# Editing a minibinder against a Chloroflexota phosphatase domain

The starting design is a helical, 63-residue minibinder that lays its third helix across a loop-rich surface of the target, a tyrosine-specific protein phosphatase domain-containing protein from Chloroflexota.

Target sequence: MKPLPIVESYWVEEGQLLAGEYPAGYDAETSRRRLEAFLEAGIRTFINLTQPHELPAYEGILKDLAQVYDVELLHRRFAIRDHSVPSSQTMTEILDAIDESIQNGSPAYVHCWGGVGRTGMVVGCYLVRKGFEPEEALRRVADLYQTRVKIQAYFLPTSPETPEQFDFVRNWWEDAPSGRRPRYCEG

Starting binder: MKSIDELVEEFLDKIPVLPPEKKERVKEVARKREAEVMAASEGDRLRELIFIANWIYEGYDPV

Backbone model:
């Protein structure tokens, strides 16, 4: 099993969907090294939940890395205000983008700033789409968030972060191929 | 208003997993980034410090 690219990350689906902290930082050289670690882990699509200017942009570094390593890299932004929730339409678009990426052989990394609030909410909704009951999805997110020693956990013990974000996952519902939520999740 | 040094000390006191040498590096990086850390809202300031600490803990420190 390959090591995680950064400590504040976790596989939602091994080799297909990773979630966590903002992958780059303020120092360009070190940001490049961190992004290379994501490529080594197989990530090819970055789903960015931050608003513009929240943190230094890393798209330029990805463009350079794509050229150097002769790979296709995608960056897609679905901005969600920090500590808040998106519209139902935006969440659907995020989940569709993740599914499309995986289906196209492009393992995805979904992130916000800390990988806690907005990211945990998206992962929760993703799991509901895949057949988890909402409370099962939330328990799974909590377990994934706490599987490693995390500095964030001393300050931010739960994922997602706000009551509104938890409730968004609890109320997430889509018209699935079976027409409703999977029956085994109806408890 | 607390200084950068006071804020970083209070932050590091809550993180037993970080060894002393890495705590010192967090202080050094936070001082270099004082403008960003001090300009942030209180909530964003905590995230700035967590981000720095994660980077140092992971060994992505620009040494």
């Amino acid at each position: 099993m390959k090591p995680l690219p950064i400590v504040e990350s976790y596989w939602v689906e091994e080799g297909q969907l990773l979630a966590g902290e903002y992958p780059a930082g303020y120092d360009a050289e070190t940001s490049r090294r961190r992004l290379e670690a994501f490529l080594e882990a197989g990530i090819r699509t970055f789903i960015n939940l931050t608003q513009p200017h929240e943190l230094p942009a890393y798209e330029g570094i990805l463009k350079d890395l794509a050229q150097v390593y002769d790979v296709e890299l995608l960056h897609r932004r679905f901005a969600i205000r920090d500590h808040s929730v998106p519209s139902s339409q935006t969440m659907t678009e995020i989940l569709d983008a993740i599914d499309e990426s995986i289906q196209n052989g492009s393992p995805a990394y979904v992130h916000c700033w800390g990988g806690v609030g907005r990211t945990g909410m998206v992962v929760g909704c993703y799991l509901v789409r895949k057949g988890f009951e909402p409370e099962e999805a939330l328990r799974r997110v909590a377990d994934l968030y706490q599987t490693r020693v995390k500095i964030q956990a001393y300050f931010l013990p739960t994922s997602p972060e706000t009551p509104e974000q938890f409730d968004f996952v609890r109320n997430w519902w889509e018209d699935a191929p079976s027409g409703r939520r999977p029956r085994y999740c109806e408890g | 208003m607390k200084s950068i040094d006071e804020l970083v000390e209070e932050f590091l006191d809550k993180i037993p997993v970080l060894p002393p040498e890495k705590k010192e590096r967090v202080k050094e990086v936070a001082r270099k980034r004082e403008a960003e850390v001090m300009a942030a809202s209180e909530g964003d300031r905590l995230r700035e410090l967590i981000f720095i600490a994660n980077w140092i803990y992971e060994g992505y420190d620009p040494v």

Along that helix, Arg47, Glu48, Phe51, Asn54, Trp55 and Glu58 face a surface that includes target Trp113, Tyr26, Glu21 and Arg34. Helix 1 and the following loop cover target Tyr154 and Phe155, while helix 2 reaches target Tyr26. All structures and binding effects here are computed predictions, so experiments might show something different.

## Glu58 to Arg

Applied to the starting design, Glu58 to Arg is predicted to strongly disfavor binding. The glutamate forms a salt bridge with target Arg34 and a hydrogen bond to the backbone of target Val7. With arginine, the binder cannot be placed reliably, plausibly because positive charges now face each other.

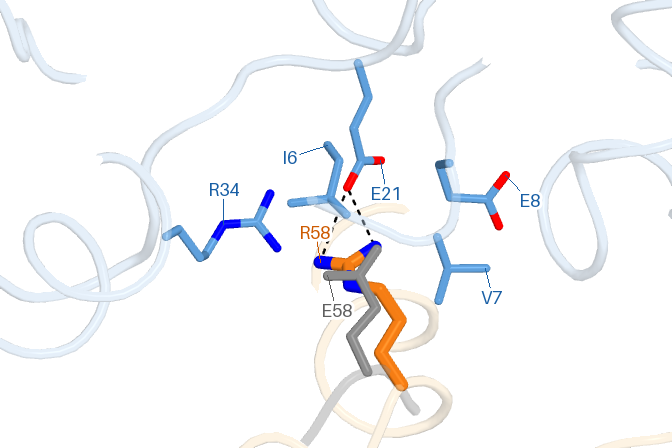
Glu58 to Arg, with the old side chain gray, the new one orange, and target residues including Val7, Glu21 and Arg34 blue. In every panel, a dashed line is a polar contact in that particular model; the description keeps to bonds found in a majority of the models.

## Pro62 to Thr

Pro62 to Thr is expected to leave the binder about as potent as before. This loop proline only grazes target Asp27 and Thr30, and threonine rests against target Glu29 instead, apparently an even trade. The starting design remains the current lead.

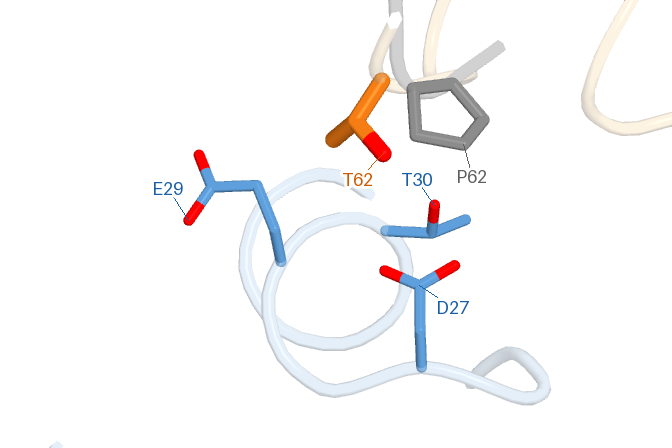
Pro62 to Thr, with target Asp27, Glu29 and Thr30.

## Lys14 to Arg and Gly43 to Tyr

For the mutant combining Lys14 to Arg and Gly43 to Tyr, predicted affinity rises. In helix 1, Arg14 keeps lysine's contact with target Phe155 and adds a hydrogen bond to the backbone of target Tyr154. In helix 3, where glycine has no lasting partner, Tyr43 lies against target His83 and hydrogen-bonds to target Glu161, although binder Arg47 loses its salt bridge to that glutamate. Either edit could supply the gain, and both enter the current lead.

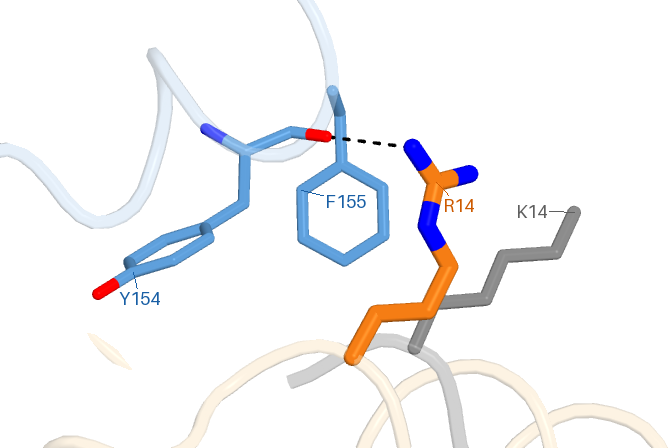
Lys14 to Arg, with target Tyr154 and Phe155.

## Tyr60 to Phe

Applied to the current lead, Tyr60 to Phe disfavors modelled binding. Either ring at this loop position sits against target Arg33 and Arg34, and phenylalanine even reaches target Ala37, so the contacts offer little explanation. The hydroxyl may matter, since in the starting design it hydrogen-bonds to the backbone of target Pro5.

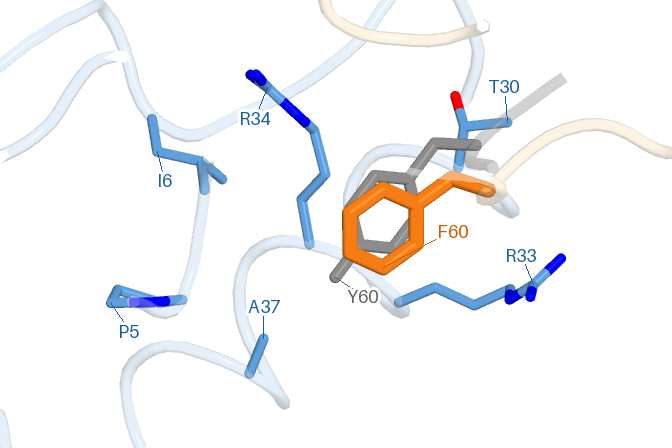
Tyr60 to Phe, with target Pro5, Arg33, Arg34 and Ala37.

## Pro62 to Arg

Pro62 to Arg is predicted to make the binder less potent. The loop gains a backbone hydrogen bond to target Arg33, but contacts shift along helix 3, with Glu48 and Asn54 fitting less closely against target Tyr26 and Glu21, respectively. A positive charge may be unwelcome so near the target's arginines.

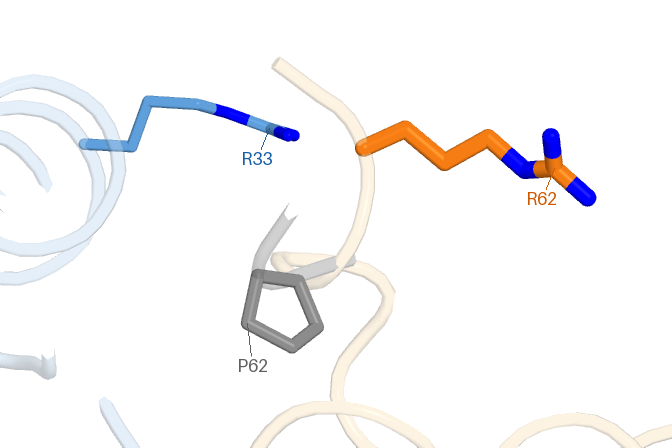
Pro62 to Arg beside target Arg33, with the old binder superposed on the new pose.

## Arg47 to Ile and Glu48 to Asp

With Arg47 to Ile and Glu48 to Asp together, computed affinity falls. Ile47 still touches target Trp113 and avoids arginine's like-charge approach to target Arg118, but gives up the salt bridge to target Asp82. Asp48 preserves the hydrogen bond to target Tyr26. The missing bridge is a reasonable suspect, though the shorter acid could also contribute.

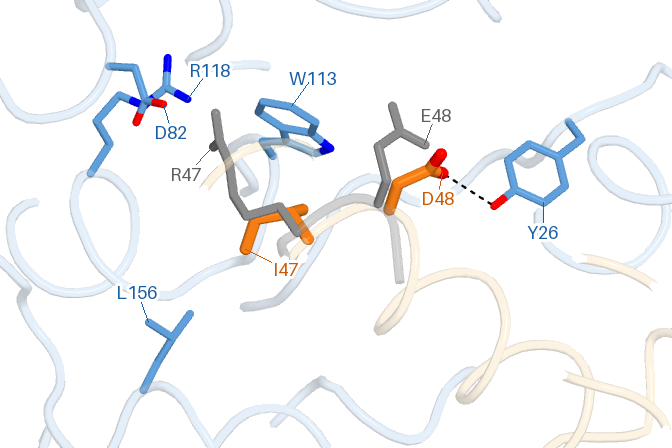
Arg47 to Ile and Glu48 to Asp, with target Tyr26, Asp82, Trp113 and Arg118.

## Glu58 to Lys

Glu58 to Lys heavily disfavors predicted binding. Where glutamate engages target Val7 and Arg34, lysine leaves the binder without a dependable docking position. Lysine and arginine differ in shape, so their shared positive charge is the likely problem.

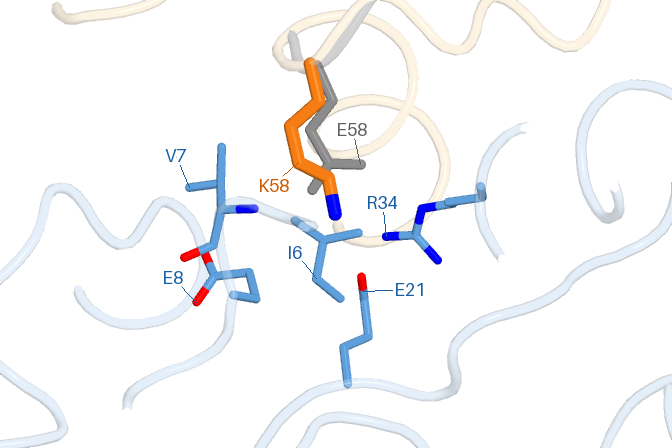
Glu58 to Lys, superposed on the earlier design's pose, with target Val7, Glu21 and Arg34.

## Tyr43 to Gly and Tyr60 to Leu

Tyr43 to Gly with Tyr60 to Leu is expected to yield a weaker binder than the current lead. Returning to glycine removes the contacts with target His83 and Glu161, while Leu60 still leans on target Arg33 and Arg34. The visible loss is at position 43, but leucine also lacks an aromatic face to offer those arginines, and the effects cannot be separated.

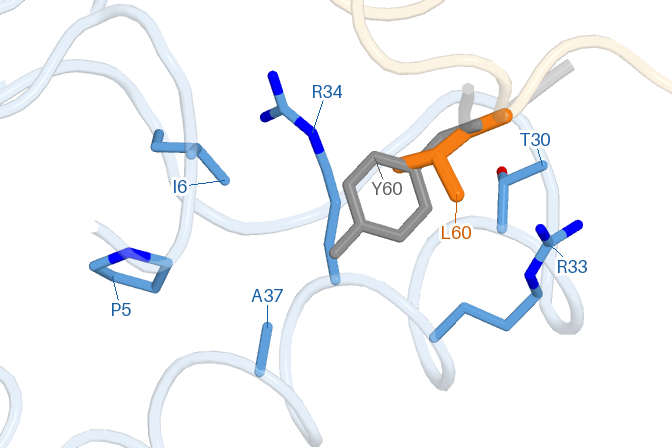
Tyr60 to Leu, with target Thr30, Arg33 and Arg34.

## Trp55 to Met

For the Trp55 to Met mutant, modelled affinity rises. Tryptophan spreads from helix 3 over target Ala24, Gly25, Thr30, Ser31 and Arg34, whereas methionine settles against target Tyr26 and Arg34. Binder Glu48, Phe51 and Asn54 meanwhile pick up contacts with target Trp113, Tyr22 and Val7, respectively. The slimmer, flexible side chain may let the whole helix seat better, and Met55 joins the current lead.

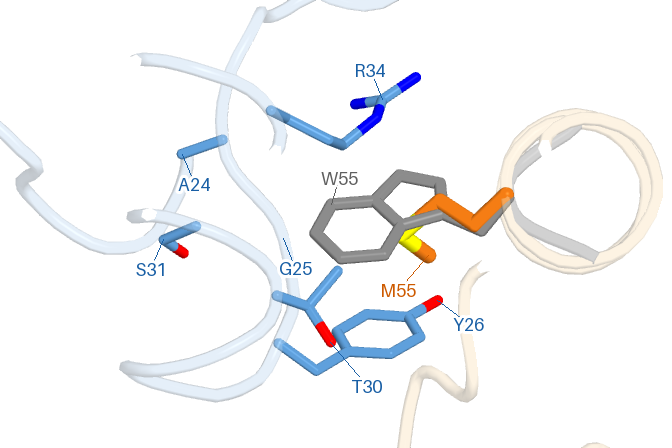
Trp55 to Met, with target Gly25, Tyr26, Thr30 and Arg34.

## Phe51 to Ser

Applied to this new lead, Phe51 to Ser is computed to disfavor binding. From the middle of helix 3, the ring covers target Glu21, Tyr22, Gly25 and Tyr26, a surface that serine scarcely reaches. New contacts elsewhere, including a salt bridge from Arg47 to target Glu21, apparently cannot make up for the lost nonpolar bulk.

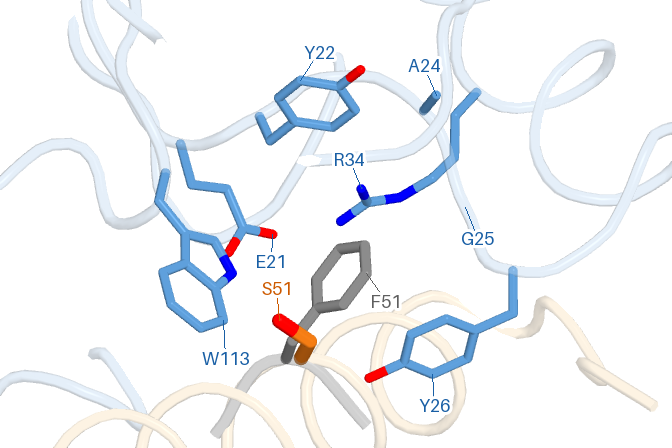
Phe51 to Ser, with target Glu21, Tyr22, Gly25 and Tyr26.

## Arg33 to Gln

Changing the binder's own Arg33 to Gln is predicted to make it far less potent. This helix 2 arginine lies against target Tyr26 and hydrogen-bonds to it, while glutamine keeps the contact without the bond. That bond is absent from the starting design too, so losing a positive charge beside the aromatic ring may matter more. The contacts alone do not explain so large a drop.

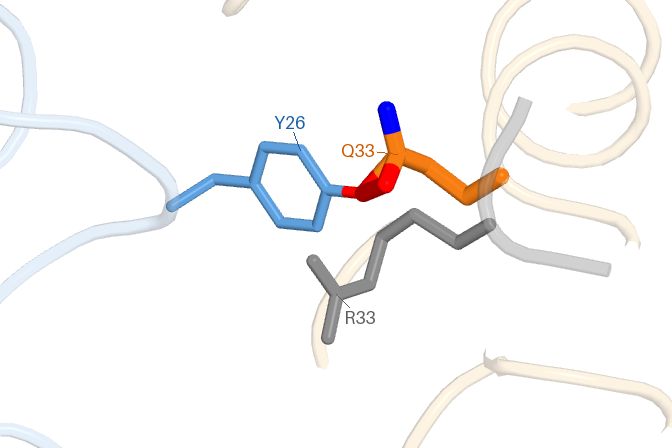
Binder Arg33 to Gln, with target Tyr26.

## Tyr43 to Ala and Asn54 to Ser

For Tyr43 to Ala combined with Asn54 to Ser, expected affinity falls. Alanine loses tyrosine's hold on target His83 and Glu161. Ser54 retains the hydrogen bond to target Glu21 but lacks asparagine's close fit against target Val7, Glu8 and Glu21. Both edits shrink the interface, and either could be responsible.

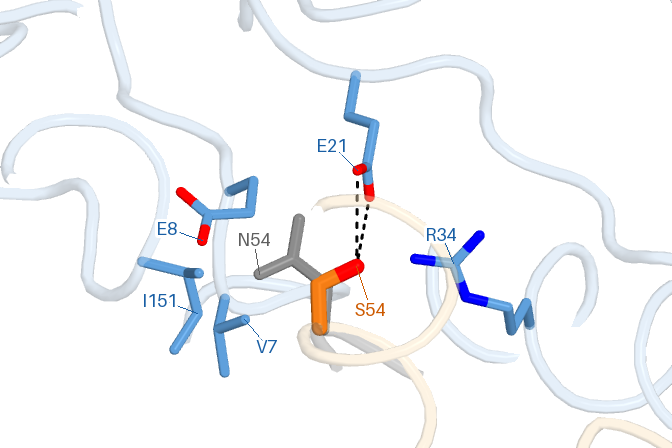
Asn54 to Ser, with target Val7, Glu8 and Glu21.

## Ile15 to Tyr

Ile15 to Tyr works against binding in the prediction. Both side chains touch target Ile151 and Phe155, but in the mutant the neighboring Arg14 loses its hydrogen bond to target Tyr154, and Pro16 loses contact with the same residue. The larger ring probably nudges this binder loop out of position.

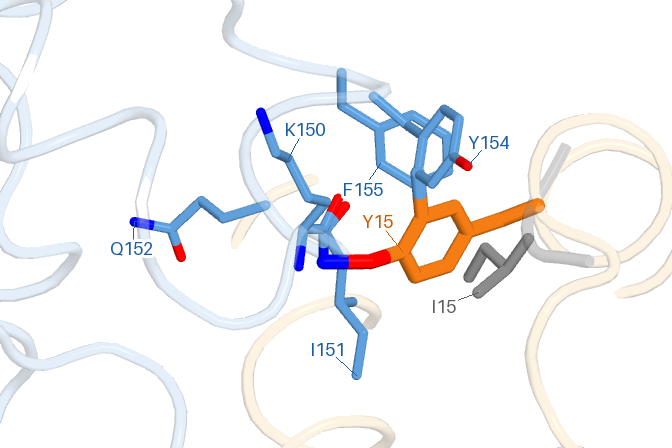
Ile15 to Tyr, with target Ile151, Tyr154 and Phe155.

## Arg47 to Phe and Asn54 to His

Arg47 to Phe with Asn54 to His is expected to render the binder much less potent. Yet both reach further: Phe47 adds target Gly114 and Leu156 to its contact with target Trp113, and His54 adds target Ile151 and Gln152 while still hydrogen-bonding to target Glu21. Crowding at position 54, or lost charge near target Asp82 and Glu161, might be the cost, but the contacts do not settle it.

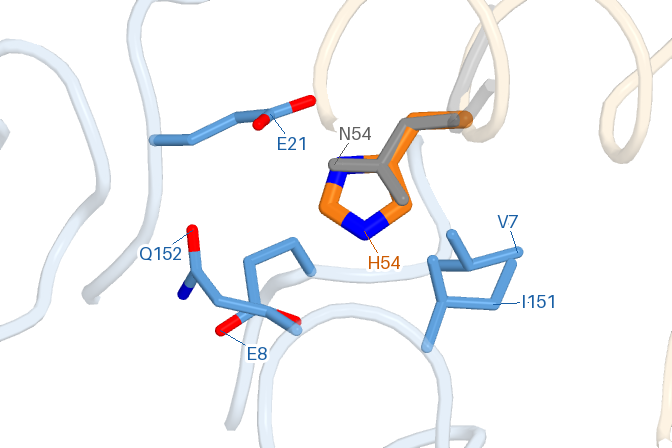
Asn54 to His, with target Glu21, Ile151 and Gln152.

## Glu48 to His

For the Glu48 to His mutant, predicted affinity rises. Histidine keeps glutamate's hydrogen bond to target Tyr26 and its contact with target Trp113, and also lies against that tyrosine, as binder Glu36 now does. A polar ring seems to suit these aromatic neighbors by offering both a flat surface and a hydrogen bond. His48 is carried into the current lead.

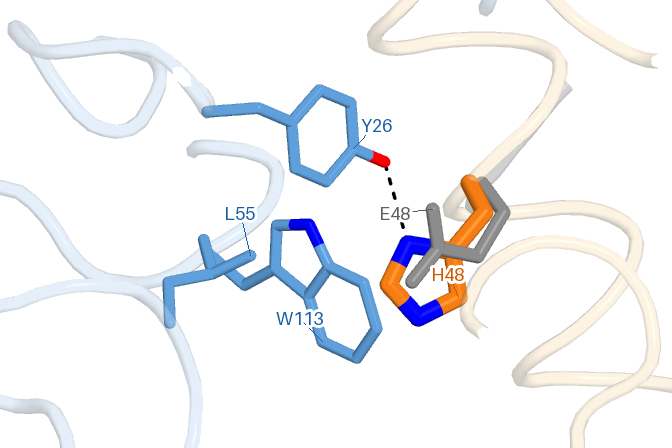
Glu48 to His, with target Tyr26, Leu55 and Trp113.

## Leu18 to Arg

Applied to the current lead, Leu18 to Arg disfavors computed binding. This loop leucine only brushes target Ile151, and arginine finds no consistent partner. The effect may be indirect, through a shift in the binder's loop, since Val17 comes away from target Val149 and Ala53 from target Ile151.

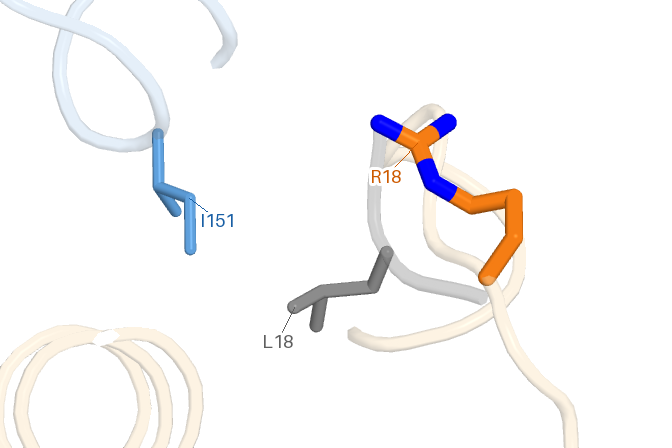
Leu18 to Arg, with target Ile151.

## Glu58 to Asn

Glu58 to Asn is predicted to weaken the binder. Asparagine preserves the contacts with target Ile6 and Val7, including the backbone hydrogen bond, and adds a hydrogen bond to target Glu8, but it forfeits the salt bridge to target Arg34. The penalty is smaller than with arginine or lysine, suggesting that removing the negative charge costs less than reversing it.

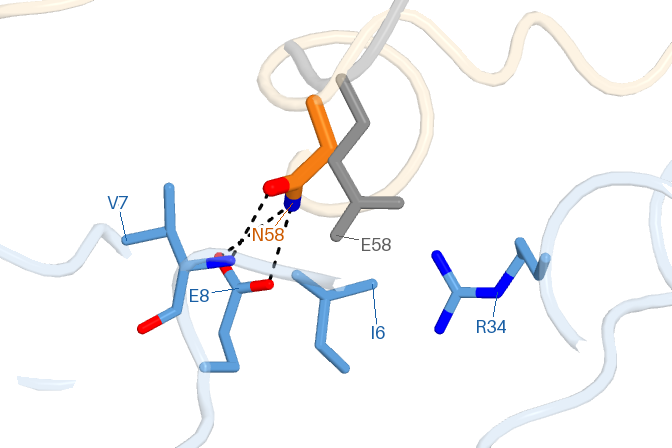
Glu58 to Asn, with target Ile6, Val7, Glu8 and Arg34.

## The final design

The best design carries Lys14 to Arg, Gly43 to Tyr, Glu48 to His and Trp55 to Met. It is predicted to bind far better than the starting design, through a confidently modelled interface.

Final binder: MKSIDELVEEFLDRIPVLPPEKKERVKEVARKREAEVMAASEYDRLRHLIFIANMIYEGYDPV

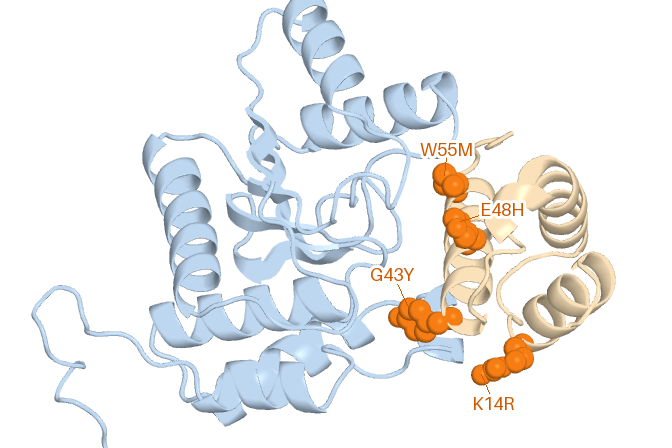
The final complex, with the target pale blue, the binder pale orange, and side chains that differ from the start as orange spheres.

## What this target wants from a binder

The predictions favor an interface carried by helix 3, with glutamate at 58 opposite target Arg34, a large nonpolar ring at 51, flexible methionine at 55, and histidine at 48 beside target Tyr26 and Trp113. Around that core, they prefer binder Arg33 against target Tyr26, isoleucine at 15 against target Ile151 and Phe155, and tyrosine at 60. Binder Arg14, Tyr43, Arg47 and Asn54, all capable of both close packing and hydrogen bonding, also look useful, though their evidence comes only from paired edits.

The predictions argue against positive charge at binder positions 18, 62 and especially 58, against trading Arg33 for glutamine, and against a small polar residue at 51. They also discourage adding bulk merely to touch more of the target: the favored side chains are those that fit while letting their neighbors stay seated.